# Nanobody swaps against a CarD family transcriptional regulator from Eubacterium

Target: MFNVGDRVVYPMYGAGVIEGIETREVDGQELSYYVLHIPIGDLKILISKNKADILGLRALNSAEKVIDIVNNAEPIDMSNNWNLRYKENMAKLKTGDLFKITQVFKTLFLRERVKSLSSIEKKLLGTAKQIILSEIILSQDTDKSHAEELLMHGIAIPIK

Starting nanobody, numbered sequentially along the chain: QVQLQESGGGLVQAGGSLRLSCVASGRTVSDMPFVWFRQAPGKERKFVAAILSKGILEAESVKGRFTISRDNAKNTVHLQMNSLKPEDTAVYYCHSADLETLESYWGKGTQVTVSS

The two are predicted to dock like this:
């Protein structure tokens, strides 16, 4: 259960702030929704309070943990079969686990430098990047350009 | 070709101060990202502070105590460490990278030991 002002992460969308709680009548029933604002895309999302756990809504990671993940998540081996690769990577993003999402991001980013990604993989890369940046921005109280630089520096660390 | 060398570590009593330096050669530091990490024996390498083109970032555990800065005239990045605690004891590493090529540069580390 979350309160107004809480910083949370919504899987596939990223980190945001609960700005309010709204009640709406749906099919004769009064339902409560979190109003989530995700700054990185200026998104407002209504999330049913009674479905929040199933949807994977979670508290923001601590500032220290986010930085440790960004620096320590390593690229992973991926299938040569691009359909299987896409399914595995999408599943990792859907977990909402920042470590797994960062692994996907770093792997696809490095792969793109060697050869072109398909258009669907480029979308996956972009989604992963936006999710990671949103959690950096909120956890560190910083802006997008600063967060991008930190993420890019983190990619270089495993190449030692 | 960038080479990094840390200095300024040592033994200090709790509450004391140290100033670490990371001197770069082969390239100017004015436009490169620099990150200080630390690693205690048997522990993971942990982020301490970064100075990037767009600003400075500090680990929560060191905010208000440590300050990262550049000295472009000496091609050096510094970490001023104040109000040191025993839990700050670690080998401190300076890291930089070329964000276009993803080449990574590490110093060899400098030991900081904070006694009670």
């Amino acid at each position: 259960m979350f309160n107004v002002g809480d910083r949370v992460v919504y899987p596939m969308y990223g980190a945001g702030v609960i700005e309010g709680i709204e009640t709406r009548e749906v099919d004769g029933q009064e339902l409560s929704y979190y109003v989530l604002h995700i700054p990185i895309g200026d998104l407002k999302i209504l999330i049913s309070k009674n479905k929040a756990d199933i949807l994977g809504l979670r508290a923001l990671n601590s500032a220290e943990k986010v930085i440790d993940i960004v620096n320590n998540a390593e690229p992973i081996d991926m299938s040569n079969n691009w359909n299987l690769r896409y399914k595995e990577n999408m599943a990792k993003l859907k977990t909402g686990d920042l470590f797994k999402i960062t692994q996907v991001f770093k792997t696809l980013f490095l792969r793109e430098r060697v050869k072109s990604l398909s258009s669907i993989e480029k979308k996956l890369l972009g989604t992963a990047k936006q999710i990671i940046l949103s959690e950096i921005i909120l956890s560190q109280d910083t802006d997008k350009s600063h967060a991008e630089e930190l993420l890019m520096h983190g990619i270089a660390i495993p190449i030692k | 070709q960038v080479q990094l060398q840390e200095s300024g570590g040592g033994l200090v009593q709790a509450g004391g101060s140290l100033r670490l330096s990371c001197v770069a050669s082969g390239r100017t530091v004015s436009d490169m990202p620099f990150v200080w990490f630390r690693q205690a024996p048997g522990k993971e390498r942990k982020f301490v502070a970064a100075i990037l083109s767009k600003g400075i970032l500090e680990a929560e555990s060191v905010k208000g105590r440590f300050t990262i800065s550049r000295d472009n005239a000496k091609n050096t990045v510094h970490l001023q460490m104040n109000s040191l605690k025993p839990e700050d004891t670690a080998v401190y590493y300076c890291h930089s990278a070329d964000l276009e090529t993803l080449e990574s540069y590490w110093g060899k580390g400098t030991q900081v030991t904070v006694s009670s």

All structures and binding outcomes described here were predicted by computer rather than measured.

## S53→R/S104→G

In the S53→R/S104→G mutant, predicted recognition of the target was poorer than in the starting design, which was kept. S53 in CDR2 had hydrogen-bonded to target E149 through both backbone and side chain, while S104 in CDR3 had grazed target A156 and I157. The mutant could not be placed reliably, leaving each swap's role unclear.

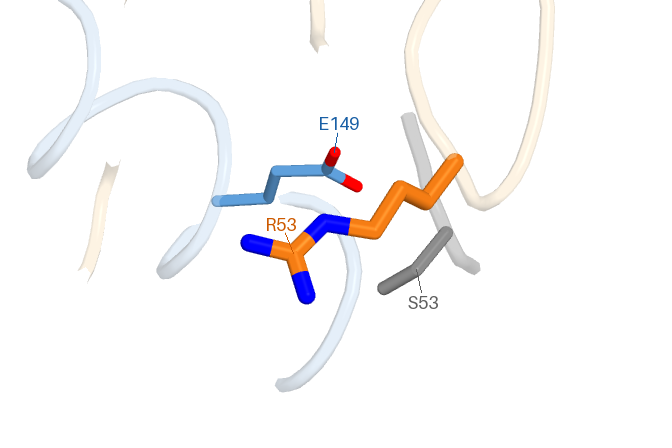
S53→R beside target E149, with the old side chain gray, the new one orange and target residues blue. These views use one predicted model apiece and draw its polar contacts as dashes; the text counts only contacts that most of the models share.

## L57→I/S104→G

With L57→I/S104→G, computed binding was essentially unaffected, and the starting design stayed. Isoleucine in CDR2 covered target H146 and L150 as leucine had, consistent with their similar size and hydrophobicity. G104 only brushed target A156, and binder K54 lost its backbone hydrogen bond to target E149.

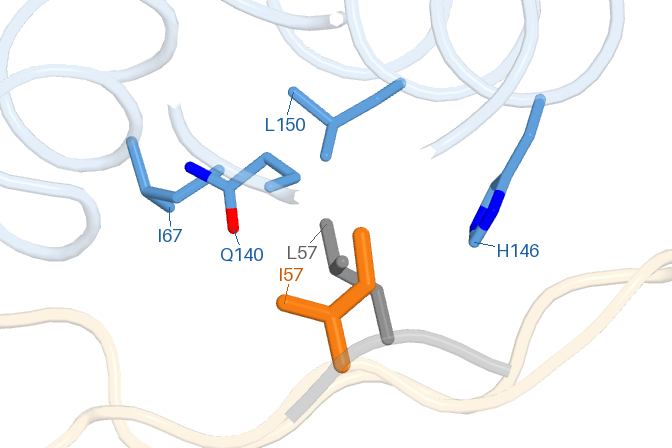
L57→I with target Q140, H146 and L150.

## S104→K

With S104→K in place, predicted binding was weaker than for the starting design, and the swap was dropped. No dependable binding mode emerged. A long, charged lysine may fit poorly where serine had just reached the nonpolar target residues A156 and I157.

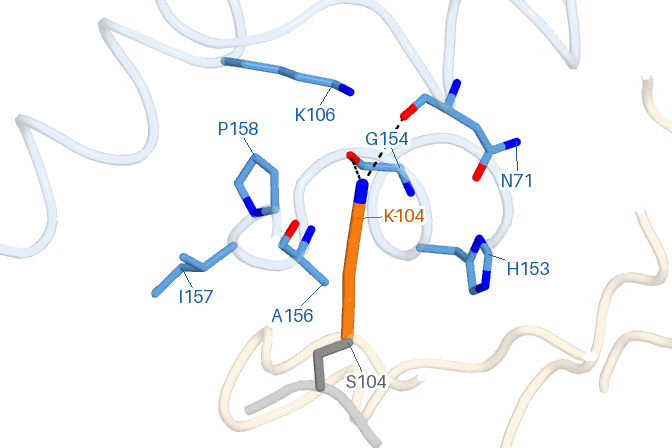
S104→K with target A156, I157 and P158.

## K54→H/G55→T

Against the target, the K54→H/G55→T mutant was predicted to perform worse than the starting design and was set aside. In CDR2, K54 had rested on target H146 and bonded to E149 through its backbone, while G55 had skimmed H146. The new placement was uncertain; a branched threonine replacing flexible glycine may have strained the loop.

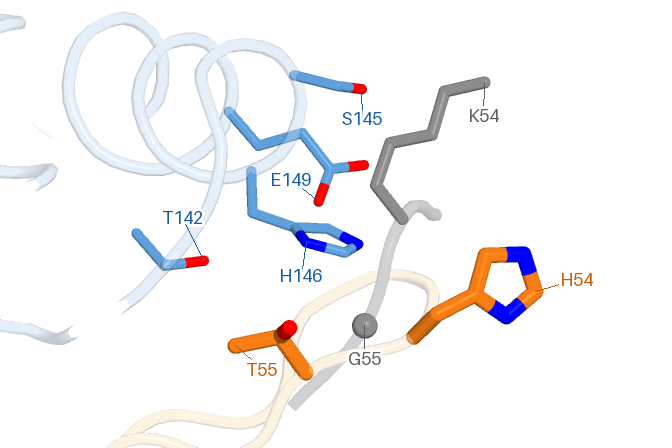
K54→H/G55→T with target H146 and E149.

## P33→H/L52→N

P33→H/L52→N was expected to lower affinity sharply, so the starting design remained. P33 in CDR1 had lain against target H153, and L52 in CDR2 against target E149 and L150. Both nonpolar side chains became polar, plausibly a poor trade at these contacts, and the mutant found no convincing orientation.

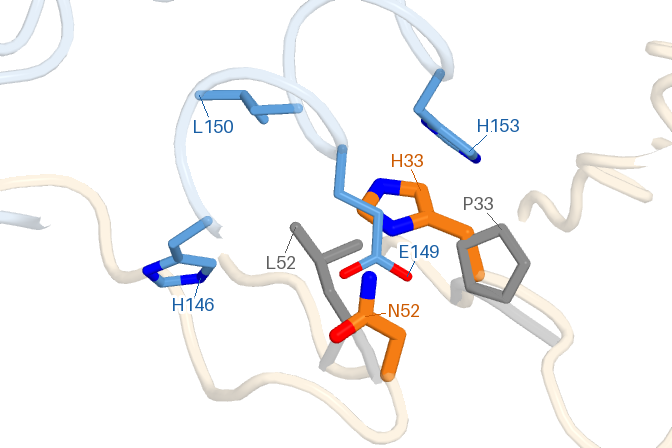
P33→H/L52→N laid onto the earlier design's pose, with target E149, L150 and H153.

## P33→N

The binder with P33→N was predicted to bind about as avidly as the starting design and did not replace it. Asparagine only grazed target E149 and H153, and binder L57 lost contact with target H146. Proline's closer fit against H153 therefore seemed dispensable.

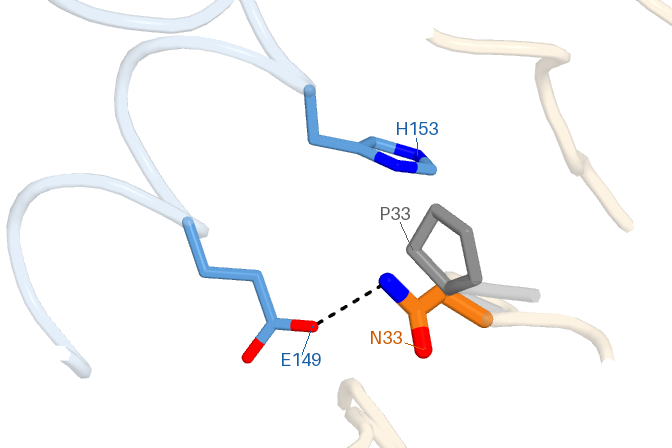
P33→N with target E149 and H153.

## K54→R/T101→Y

In the K54→R/T101→Y mutant, modelled recognition was poorer than in the starting design, which was retained. Arginine preserved the positive charge where lysine had met target H146 and E149, and tyrosine added bulk in CDR3 where T101 had brushed target R113. With no trustworthy complex, the contacts offered no explanation.

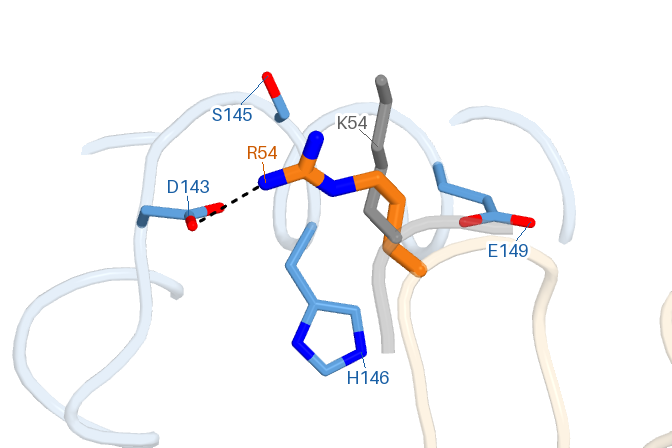
K54→R with target H146 and E149.

## V35→R/T101→Y

With V35→R/T101→Y, predicted binding suffered relative to the starting design, and neither swap was kept. V35 in CDR1 had sat against target H153, where a long, charged arginine might be hard to accommodate. The mutant's position was unresolved, however, and tyrosine near target R113 could also have contributed.

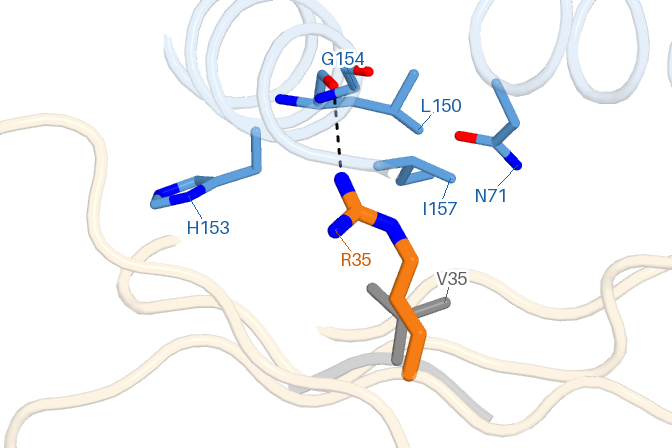
V35→R with target L150, H153 and I157.

## K54→R/L102→Y

With K54→R/L102→Y in place, computed binding was much weaker than for the starting design, and the pair was discarded. L102 in CDR3 had nestled against target R113 and I155. No reliable complex was modelled. The earlier K54→R mutant had declined less, hinting that tyrosine was too bulky at 102, though neither swap was tested alone.

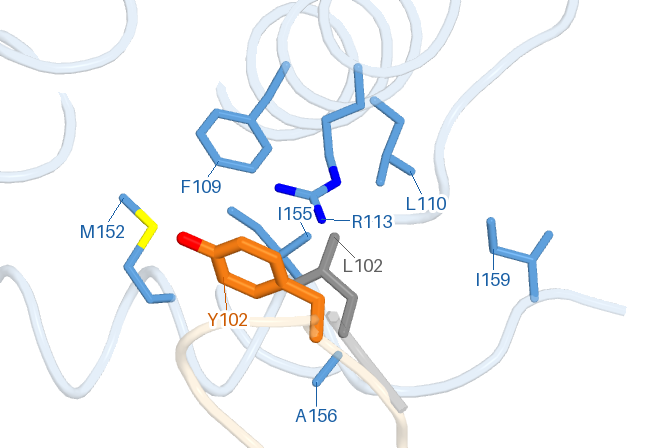
L102→Y with target F109, R113 and I155.

## F34→V/L57→I

The F34→V/L57→I mutant was predicted to perform better than the starting design and became the best design so far. Position 34 in CDR1 had no lasting target contact with either side chain. I57 kept target L150 and exchanged H146 for Q140, while binder framework residues F37 and W106 gained contacts with target H153 and P158, respectively. The smaller valine may have let the binder settle differently, but its effect was not isolated.

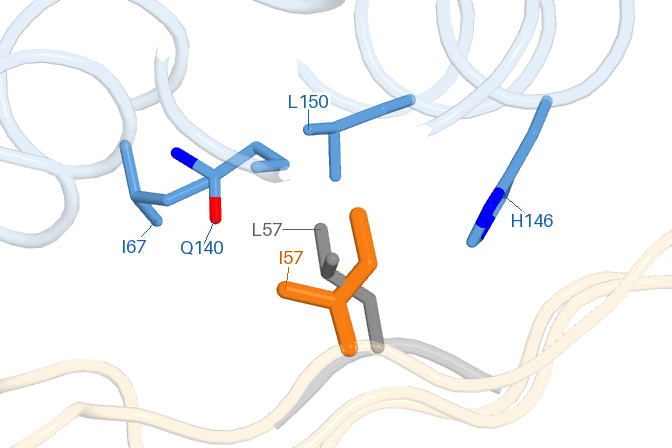
L57→I with target Q140, H146 and L150.

## L52→E/L102→Y

L52→E/L102→Y was expected to lower affinity greatly relative to the best design so far and was dropped. L52 had leaned on target H146 and E149, and L102 on target R113 and I155. The mutant had no well-defined placement. Glutamate could have been repelled by E149, while tyrosine may again have crowded the CDR3 contact.

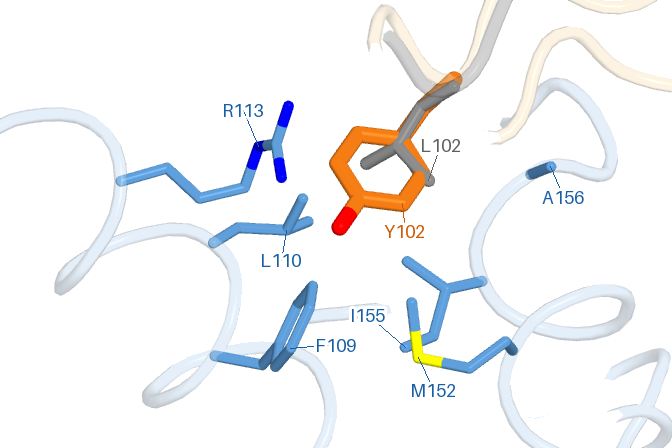
L102→Y laid onto the earlier design's pose, with target F109, R113 and I155.

## S53→R

The binder with S53→R was predicted to bind less avidly than the best design so far, so serine stayed. Arginine kept the backbone hydrogen bond to target E149 and replaced serine's side-chain bond with a salt bridge and close contact, while binder K54 left target H146. Serine's short hydrogen bond may suit this spot better than a charge pair made by a long, flexible side chain.

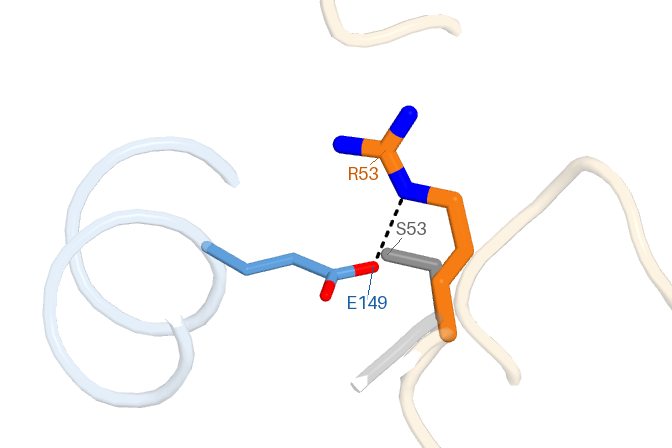
S53→R with target E149.

## S104→G

In the S104→G mutant, predicted recognition improved over the best design so far, and the swap was carried forward. Serine had by then rested against target P158, whereas glycine only skimmed A156; binder K54 also slipped off target H146. These contacts did not explain the gain. Glycine may have eased the CDR3 backbone, although its earlier pairings had shown no benefit.

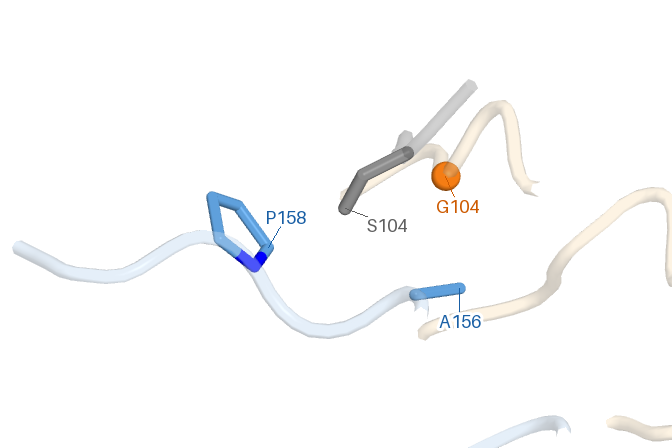
S104→G with target A156 and P158.

## L52→D/L102→A

With L52→D/L102→A, computed binding suffered badly against the best design so far, and both leucines were retained. Aspartate brought a negative charge to the position facing target H146 and E149, and alanine removed most of the side chain that had met target F109, R113 and I155. Either could account for the absence of a credible complex.

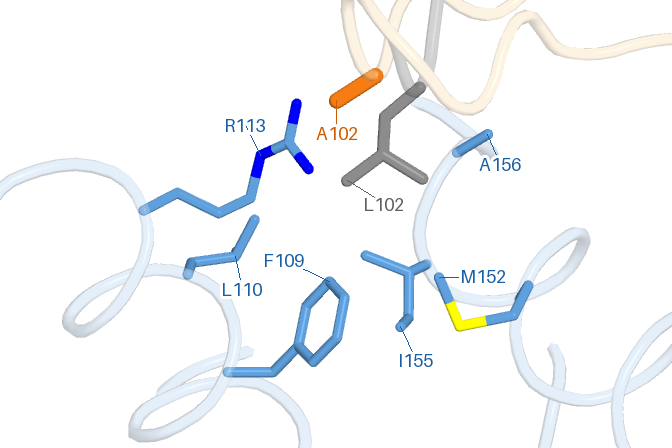
L102→A laid onto the earlier design's pose, with target F109, R113 and I155.

## K54→G/H95→T

With K54→G/H95→T in place, predicted binding was stronger than for the best design so far, and both swaps were adopted. G54 brushed target H146, as lysine had. T95 in CDR3 preserved histidine's hydrogen bond to target H153 and its contact with I157, without pressing against H153. Binder framework residue R45 gained hydrogen bonds to target N71 and N72, suggesting that the smaller residues together allowed a closer approach.

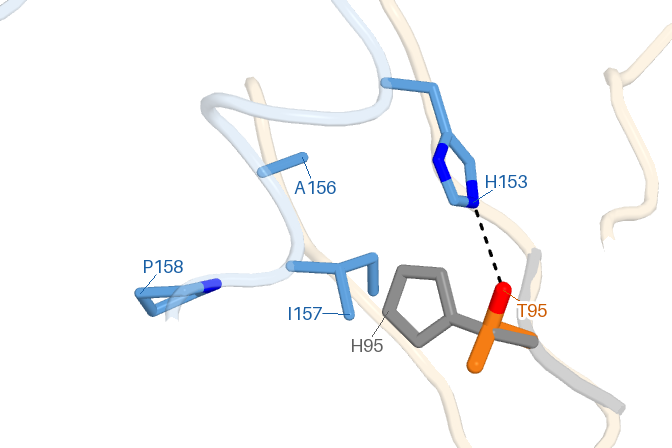
H95→T with target H153 and I157.

## I56→T/E58→P

The I56→T/E58→P mutant was predicted to outperform the best design so far and took its place. Neither new CDR2 residue held a steady target contact, though E58 had grazed target Q140. Binder L52 regained target L150 and binder E60 made a backbone hydrogen bond to target E64, while binder R45 lost bonds to target N72 and I157. The benefit was probably indirect, perhaps through proline stiffening the loop.

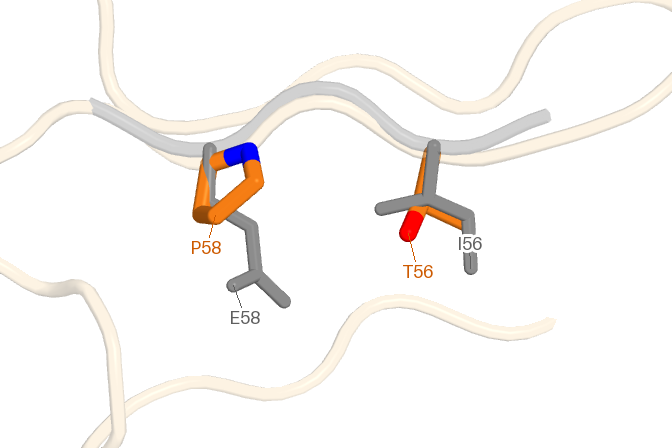
I56→T/E58→P, with no target residue close enough to be drawn.

## G55→A/T95→V

G55→A/T95→V was expected to lower affinity relative to the best design so far and was not kept. A55 made fuller contact with target H146. V95 lay against target H153 with a backbone hydrogen bond, but lacked threonine's hydroxyl and left target I157. Binder F37 and R45 gained contacts, while binder E60 and L99 lost theirs with target E64 and H153, respectively. Losing either the hydroxyl or glycine's flexibility may have outweighed the gains.

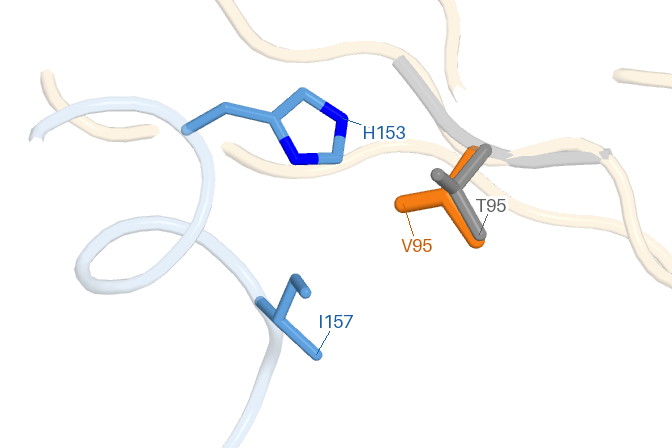
T95→V with target H153 and I157.

## I57→T/L99→K

The binder with I57→T/L99→K was predicted to bind far less avidly than the best design so far and was discarded. T57 hydrogen-bonded to target H146 but gave up isoleucine's contacts with Q140, T142 and L150. In CDR3, K99 kept target M152 but lost leucine's contacts with E149 and H153, and binder P33 also left H153. The new hydrogen bond apparently could not offset the lost nonpolar contact.

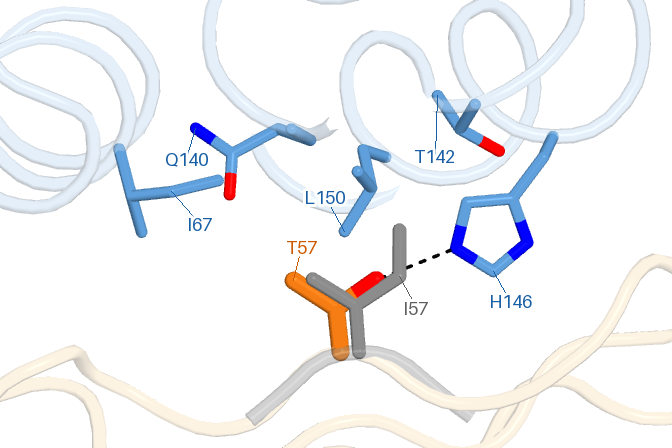
I57→T with target Q140, T142, H146 and L150.

## What this target wants from a binder

The best design overall carried F34→V/K54→G/I56→T/L57→I/E58→P/H95→T/S104→G. It had a confidently modelled interface and was predicted to bind far better than the starting nanobody.

Final sequence: QVQLQESGGGLVQAGGSLRLSCVASGRTVSDMPVVWFRQAPGKERKFVAAILSGGTIPAESVKGRFTISRDNAKNTVHLQMNSLKPEDTAVYYCTSADLETLEGYWGKGTQVTVSS

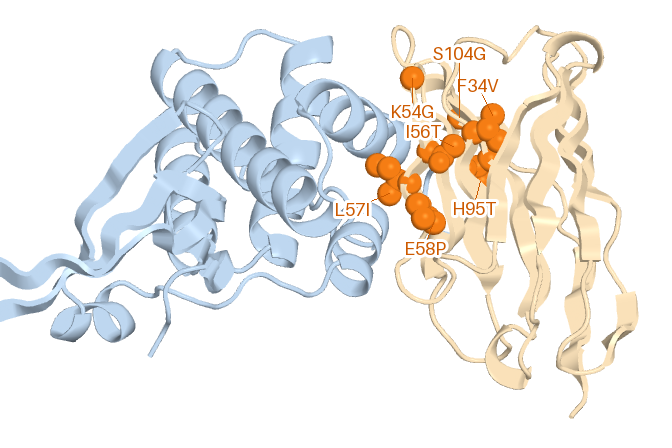
The whole final complex, with the target pale blue, the binder pale orange and side chains that differ from the start as orange spheres.

The predictions favored nonpolar cover for the target helix bearing H146, E149, L150, M152 and H153, supplied by binder V35, L52, I57 and L99. Binder L102 extended that cover to target F109 and R113. Medium-sized aliphatic side chains appeared to suit these positions, although most evidence came from paired swaps.

Among polar contacts, the predictions favored serine at binder 53 for target E149 and a hydrogen-bonding side chain such as threonine at 95 for target H153. The framework also contributed through residues that were never swapped: binder K46 paired with target D68, F47 met target I67, and W106 met target I157.

Glycine at binder 54 and 104 featured in predicted gains, as did swaps outside direct contact at 34, 56 and 58. The predictions disfavored arginine at 53 and lysine at 104 individually. Paired swaps also argued against polar or acidic residues at 52, tyrosine or alanine at 102, and polar replacements at 57 and 99.